Mutating an antibody Fv against a bacterial archease domain

The target was an archease domain-containing protein from bacteria: MDYRFVDHTGDFALEVEAADPEAAVEATARGLLHLLTDAPESVREVETRPITLEALDGASLLVELGNELLYLFEAEGFLWSRLVLTPGGPSPMEGALEGTLHGEPFDPSRHPIARPFKAVTHHGALLRSDAAGTEARIIVDL

The starting antibody Fv was: VH: EVQLQESGAELVRPGTSVKMSCKAAGYTFERHELGWVKQRPGHGLEWIGDIFALFSKINYNEKFKGKATLTADTSSSTAYMQLSSLTSEDSALYYCARSGEGFFTPFEYWGQGTLVTVSA VL: DIVMTQSPASLSASVGETVTITCRASENIRDRLTWYQQKQGKSPQLLVYNADNLAEGVPSRFSGSGSGTQFSLKINSLQPEDFGSYYCQHLRNNKFTFGTGTKLEIK

The predicted pose of the binder on its target:
Amino acid sequence: MDYRFVDHTGDFALEVEAADPEAAVEATARGLLHLLTDAPESVREVETRPITLEALDGASLLVELGNELLYLFEAEGFLWSRLVLTPGGPSPMEGALEGTLHGEPFDPSRHPIARPFKAVTHHGALLRSDAAGTEARIIVDL
Amino acid sequence: EVQLQESGAELVRPGTSVKMSCKAAGYTFERHELGWVKQRPGHGLEWIGDIFALFSKINYNEKFKGKATLTADTSSSTAYMQLSSLTSEDSALYYCARSGEGFFTPFEYWGQGTLVTVSA
Amino acid sequence: DIVMTQSPASLSASVGETVTITCRASENIRDRLTWYQQKQGKSPQLLVYNADNLAEGVPSRFSGSGSGTQFSLKINSLQPEDFGSYYCQHLRNNKFTFGTGTKLEIK
């Protein structure tokens, strides 16, 4: 298991532990889906979309990722299941990512939405990596 | 104030099952992770698993998969652990515990323990 | 899996003495080490988190230190209520691992 939920003053936070920064970013996307829906396995991987993001640093990159995923869901009706970063692509520790989202169009009859969220915030965001592994944290405004 | 009240001691026979409870008060039960810890004399503390009721997220120590089953009832603010196929190795004190506030935090609040004695 | 080894396994000391208990992790765990105190017949209680932060209400005679693989809990000027068992613990990848334990007994 690579993510945990934490109650944070009425909002929720997502804590992630992974072997490397790329795995931490990918797990953050999985955790955000589980925050959004109680049935994350209901999302089929039948459509793909490229994703490229740049931010000031790794913590800001996680915030941009969460807000991009929210935008894709709310504005374009795309519900992600899995993020796969491009092997050899830019490093999340340098505030960049390149990858592929797998998912499908949102279907209200199959995809229960439990906790719609407004934004991922910069406050408390963290991406830290060293010889012991990678830790990530974001706070989600409900 | 956070309180965890565990069910009473159990005297049970080998090969049977036992189900114990942990009733929570003083916080919103489903919004916090709650874990279970085994303590046998001479063996220290051993993590069994945990449950986050709001997300239906359950983690097990691999050693206890198939032995322990964790459930929760949000309407009664009660977590449950069932132990199956009991042997003398299962005789122990079992604690429930809730994570603390903040990030990467350990178990901060503990129940009083449920003593299970497996007797032939 | 990470192995957490405490030493000594048991220790006898008198009120007023200063004692040090150690915890060795089999891998680098940064500062992510917790100490619990368990008095006779009671539940474990959180004592120290993140290696050196005292939990709420813990007397200042307790101090934690260390990082990486080597950690210590120091108790200055032992009081009668300090006798009992002490456990270190680490959380990684949703797995909680406890140390082997140290029993502190009155001499």

The site centred on the target's N-terminal strands, which offered hydrophobic F5 and F12 among charged R4, D7, E15 and E17. Heavy-chain loops covered much of this surface and reached the target's helical H34 and L35, while the light chain met its N-terminus and the region around D130. Residues are numbered sequentially along each chain, not by an antibody scheme. All structures and outcomes here were computed, not measured.

The first design carried heavy-chain L54R, in CDR-H2, where the leucine had rested against target F12. Predicted binding was stronger, and this became the baseline. The arginine kept the F12 contact, presumably through its aliphatic stem, but sat near the like charge of target R115. The gain may have arisen elsewhere, as heavy-chain D50 now formed a salt bridge with target R4, and heavy-chain F52 and F103 reached target V6.

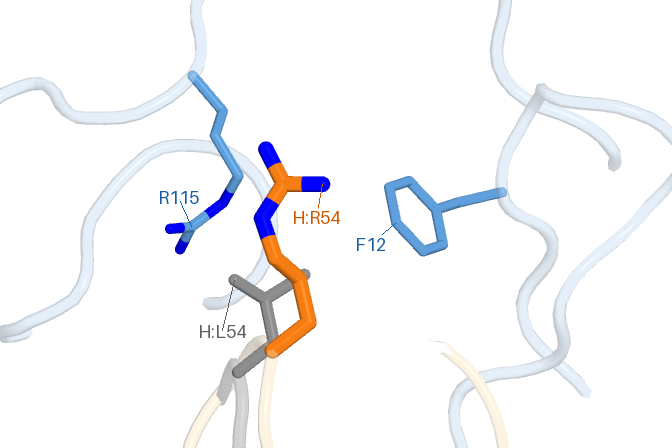
Heavy-chain L54R beside target F12 and R115, with the old side chain gray, the new one orange and target residues blue. Here and below, any dashes link polar atoms that lie close in one sampled model; the description keeps to bonds found in a majority of the models.

Heavy-chain F55V replaced a ring that lay against target F5, F12, L35 and R115. The calculation disfavored it. Valine kept the backbone hydrogen bond to target H34 but no longer reached L35, suggesting that this hydrophobic patch needed a larger side chain.

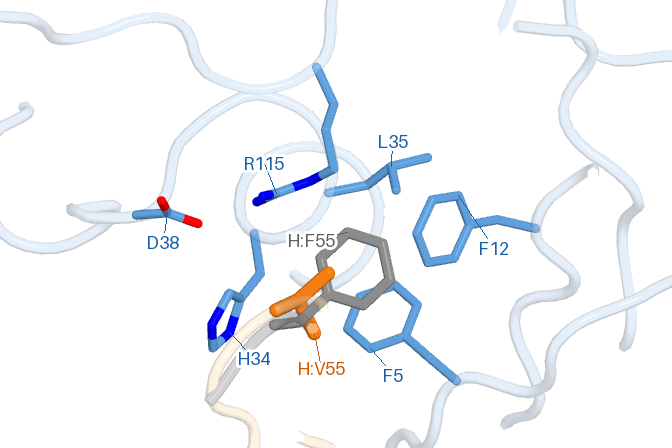
Heavy-chain F55V among target F5, F12, H34, L35 and R115.

Next came heavy-chain R31Q/D50S. R31, in CDR-H1, had paired with target D7, touched F12 and hydrogen-bonded to the backbone of G10 and D11, while D50 had paired with target R4. The design was predicted to bind far worse. Glutamine kept only the F12 contact and serine made no steady contact. The lost salt bridges were the likely cause, though the share of each mutation was unclear.

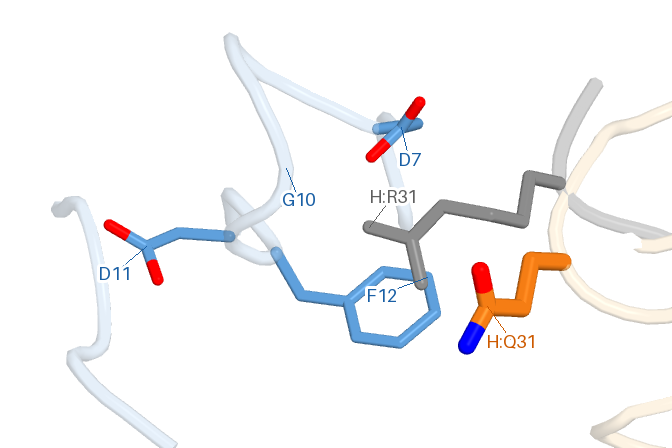
Heavy-chain R31Q near target D7, G10, D11 and F12.

Heavy-chain G102T/F103H altered CDR-H3, where the glycine had grazed target V6 and the phenylalanine had spread across V6, H8, A13, E15 and R137. This pair was strongly disfavored by the calculation. No reliable bound arrangement emerged, so contacts could not explain the result. A stiffer loop or a more polar ring might have been responsible.

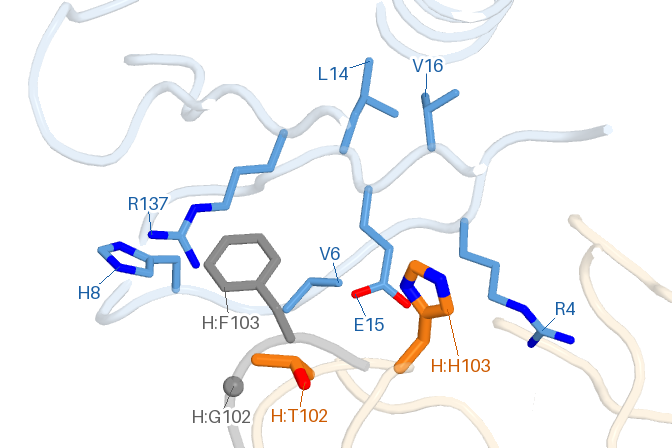
Heavy-chain G102T/F103H laid onto the earlier design's pose, near target V6, H8, E15 and R137.

Heavy-chain K57M changed a lysine that formed a salt bridge with target D2, hydrogen-bonded to the Y3 backbone and lay along Y3, F5 and H34. The mutation was predicted to diminish binding. Methionine preserved the packing and added target M1, but made neither polar interaction, so the amino group probably mattered.

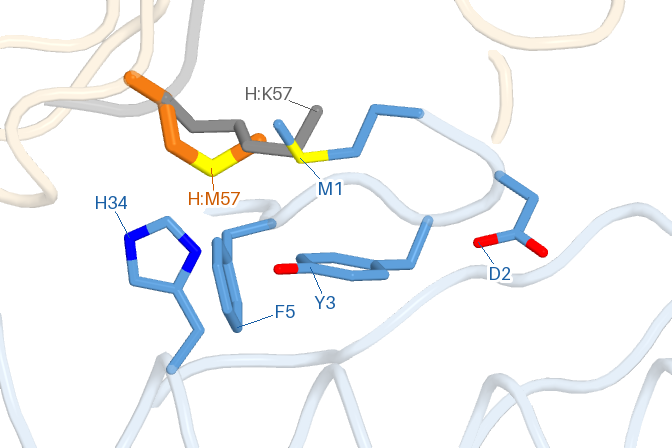
Heavy-chain K57M with target M1, D2, Y3, F5 and H34.

Heavy-chain D50A, on its own, removed the carboxylate that paired with target R4. Predicted binding was weaker. Alanine had no lasting contact with the target, consistent with the salt bridge being useful in its own right.

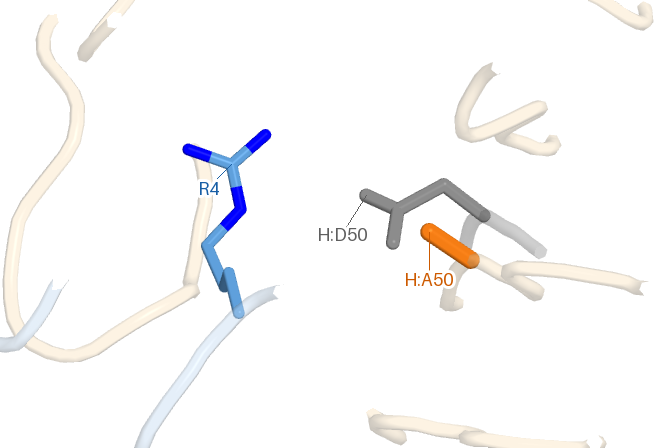
Heavy-chain D50A opposite target R4.

Heavy-chain R31L put a hydrophobic residue in place of the arginine that engaged target D7, F12 and the G10–D11 backbone. It was predicted to be strongly deleterious. Leucine still touched D7 and F12 but could provide neither charge nor side-chain hydrogen bonds. As with glutamine, contact alone seemed a poor substitute for a guanidinium group at this acidic turn.

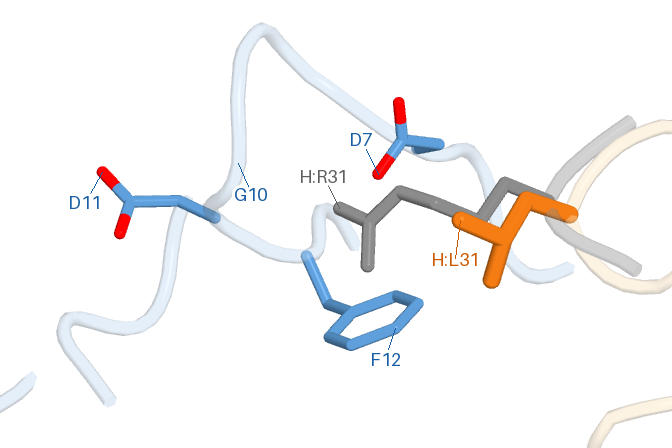
Heavy-chain R31L beside target D7, G10, D11 and F12.

The next design combined heavy-chain S56N with light-chain N93F. The serine had made no steady contact, and the asparagine, in CDR-L3, had offered a backbone hydrogen bond to target E17. The pair was predicted to boost binding, and both mutations entered the baseline. Light-chain F93 kept that bond and laid its ring against target E17 and A18, while heavy-chain N56 only brushed target H34. The added packing was a plausible reason, but neither mutation was tested alone. Heavy-chain K57 also lost its salt bridge to target D2.

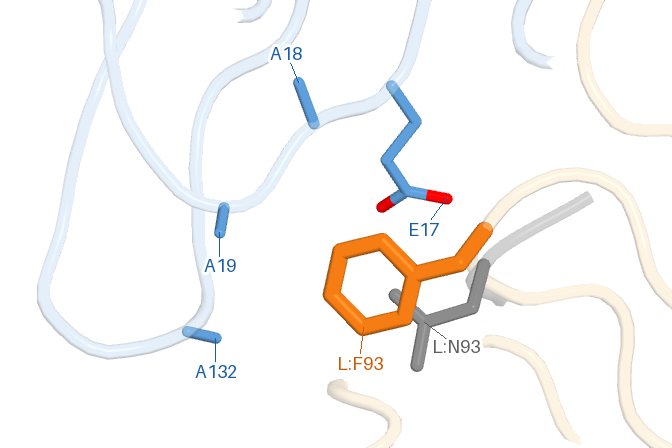
Light-chain N93F near target E17, A18, A19 and A132.

Heavy-chain K57M was then tried on this baseline, where the lysine still bonded to the target's Y3 backbone and touched Y3, F5 and H34. The design was predicted to bind worse. Methionine contacted target M1, Y3 and F5 without the hydrogen bond. Since the D2 salt bridge was already absent, that bond was the likelier explanation common to both attempts.

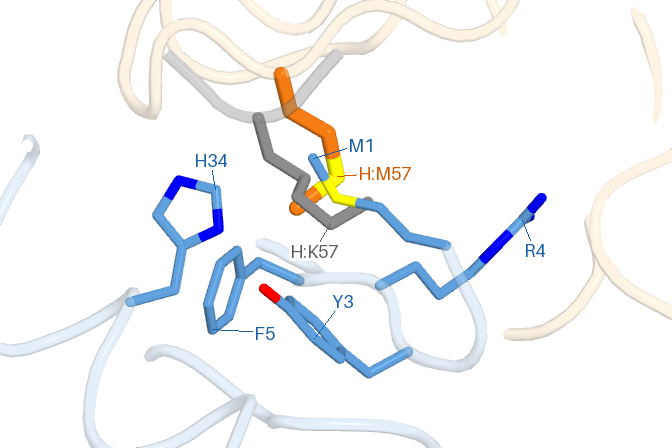
Heavy-chain K57M with target M1, Y3, R4, F5 and H34.

Heavy-chain D50Q/F55L changed both the partner of target R4 and the ring seated among target F5, F12, L35 and R115. Predicted binding was much weaker. Glutamine found no stable partner, and leucine lost F12 and the backbone bond to H34. Both losses fitted the earlier single mutations at these positions, though their contributions could not be separated.

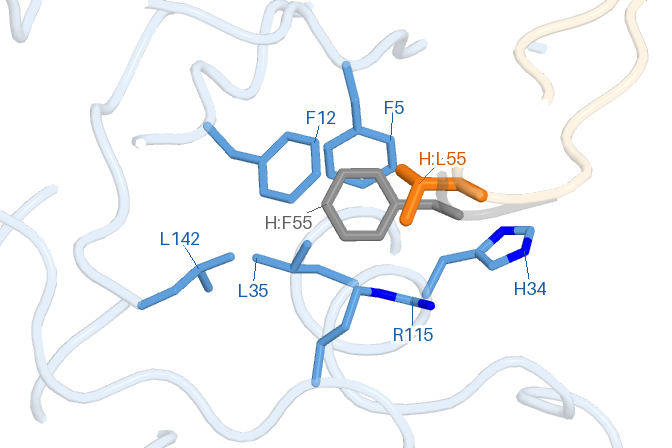
Heavy-chain F55L among target F5, F12, H34, L35 and R115.

Heavy-chain F103E put an acid where the ring had covered target V6, H8, A13, E15 and R137. This was predicted to be deleterious. Glutamate formed a salt bridge with R137, but gave up the packing and approached the like charge of E15. One ion pair apparently did not repay those costs.

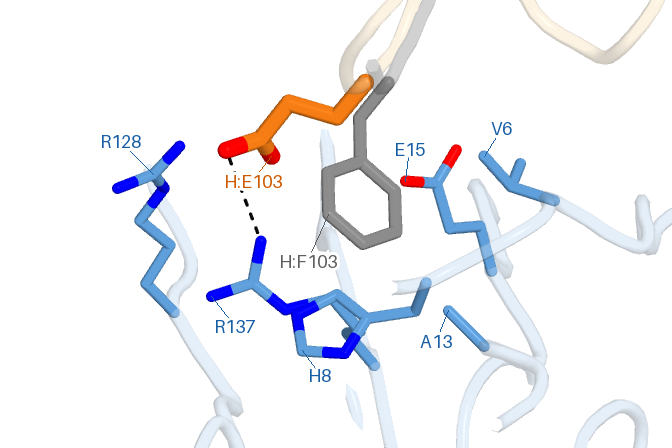
Heavy-chain F103E near target V6, H8, A13, E15 and R137.

In heavy-chain K57M/F104Y, the lysine that bonded to target Y3 changed together with a CDR-H3 phenylalanine that touched target E15, E17 and E135 and made a backbone hydrogen bond to E15. The calculation disfavored the combination. Methionine again packed without bonding to Y3, and tyrosine only skimmed the acidic patch. K57M had already been disfavored alone, so the tyrosine's own effect remained uncertain.

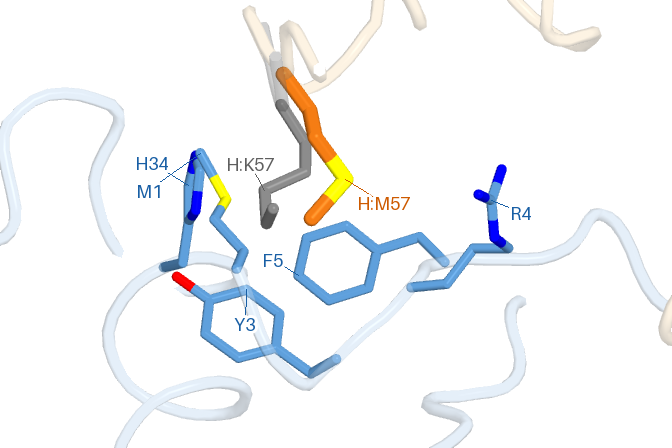
Heavy-chain K57M beside target M1, Y3, R4, F5 and H34.

Heavy-chain F103E was also paired with light-chain N94V. The phenylalanine had spanned the target surface from V6 to R137, and the asparagine had touched target D2 and hydrogen-bonded to R4 and the M1 backbone. The design was predicted to bind worse. Glutamate again paired with R137 while crowding E15, and valine touched D2, Y3 and R4 without hydrogen bonds. F103E alone could have accounted for the decline.

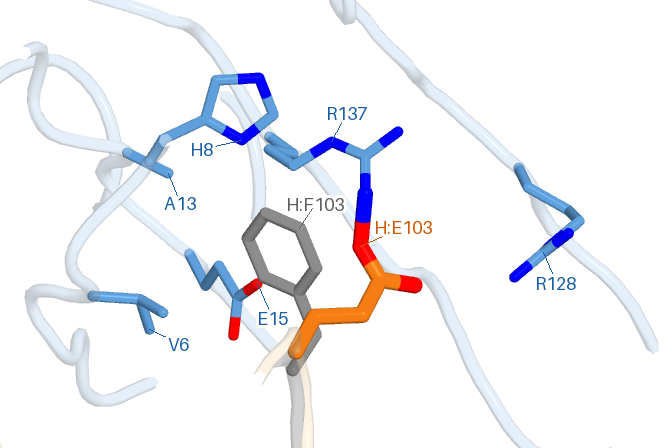
Heavy-chain F103E with target V6, H8, A13, E15 and R137.

Heavy-chain F104L shrank the ring that lay over target E15, E17 and E135. The mutation was predicted to be beneficial and was carried into the baseline. Leucine contacted target R4 instead, without the backbone bond to E15. Heavy-chain F103 left target A13 and R137 and gained R4 and V16, and heavy-chain E33 added packing against R4. The smaller residue may have let CDR-H3 settle more snugly around that arginine.

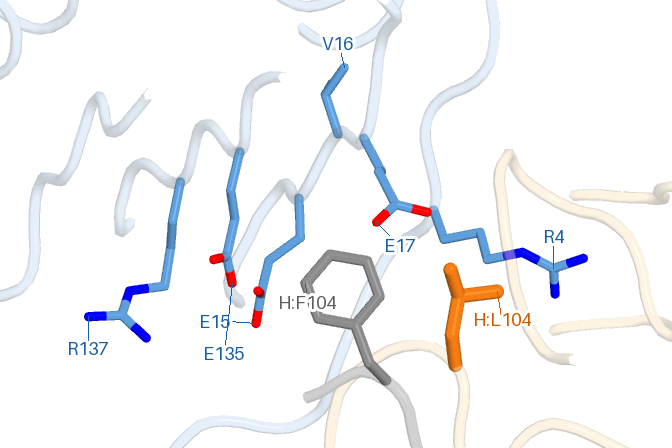
Heavy-chain F104L near target R4, E15, V16, E17 and E135.

Heavy-chain F52L was combined with light-chain N94V. The ring had contacted target F5, V6 and F12, and the asparagine now hydrogen-bonded to target D2 and R4. Together the mutations were predicted to diminish binding. Leucine retained only F5, and valine stayed against D2 and R4 with no hydrogen bonds. Either loss could have been responsible.

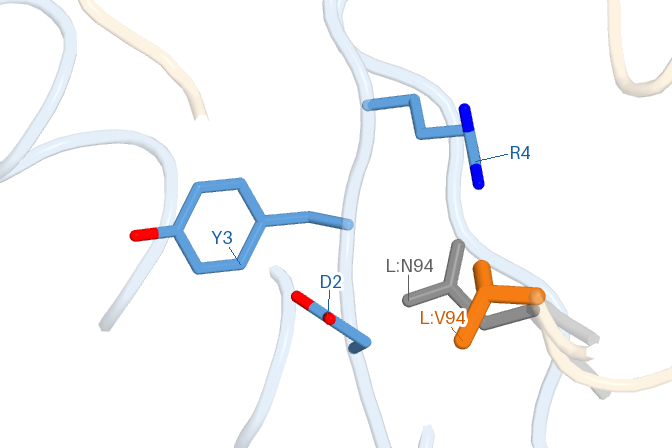
Light-chain N94V beside target D2, Y3 and R4.

Heavy-chain F52W enlarged the ring that sat against target F5, V6 and F12. Predicted binding was far weaker. Tryptophan kept F5 and V6 but lost F12, while heavy-chain R31 lost both its own F12 contact and its bond to the target's D11 backbone. The indole probably fitted poorly and disturbed its neighbours. Like leucine, it failed to reproduce the contacts of phenylalanine.

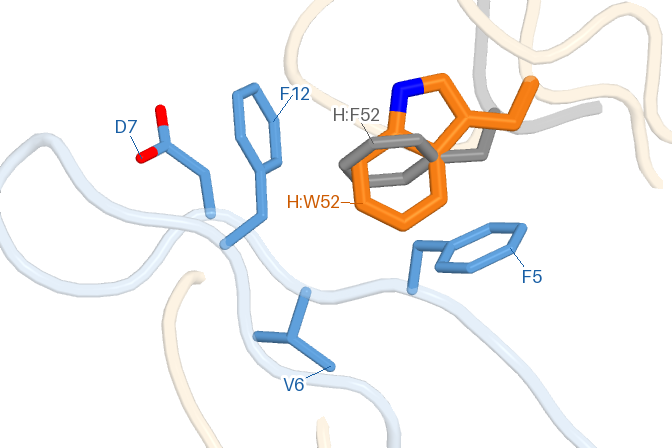
Heavy-chain F52W with target F5, V6, D7 and F12.

The best design overall carried heavy-chain L54R/S56N/F104L and light-chain N93F. It was predicted to bind far better than the start, with a confidently modelled interface.

Its sequence was: VH: EVQLQESGAELVRPGTSVKMSCKAAGYTFERHELGWVKQRPGHGLEWIGDIFARFNKINYNEKFKGKATLTADTSSSTAYMQLSSLTSEDSALYYCARSGEGFLTPFEYWGQGTLVTVSA VL: DIVMTQSPASLSASVGETVTITCRASENIRDRLTWYQQKQGKSPQLLVYNADNLAEGVPSRFSGSGSGTQFSLKINSLQPEDFGSYYCQHLRFNKFTFGTGTKLEIK

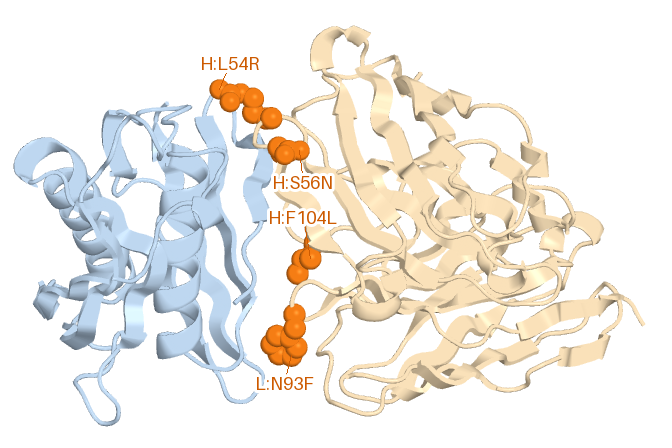
The whole final complex, with the target pale blue, the binder pale orange and side chains that differ from the start as orange spheres.

The predictions favored a hydrophobic core bordered by well-matched polar groups. Phenylalanines at heavy-chain 52 and 55 suited the patch around target F5 and F12, and another at heavy-chain 103 covered the strands at V6 and E15. Around them, the preferred heavy-chain residues were arginine at 31 for target D7 and its turn, aspartate at 50 for target R4, and lysine at 57 for the target's Y3 backbone. Arginine at heavy-chain 54 and leucine at 104 were each favored, possibly by shifting neighbouring contacts. Light-chain F93 against target E17 and A18, and light-chain N94 bonding to D2 and R4, belonged to the best interface, but were never assessed alone. The calculations argued against neutral replacements at heavy-chain 31, 50 and 57, against resizing the rings at 52 and 55, and against an acid at 103 next to target E15.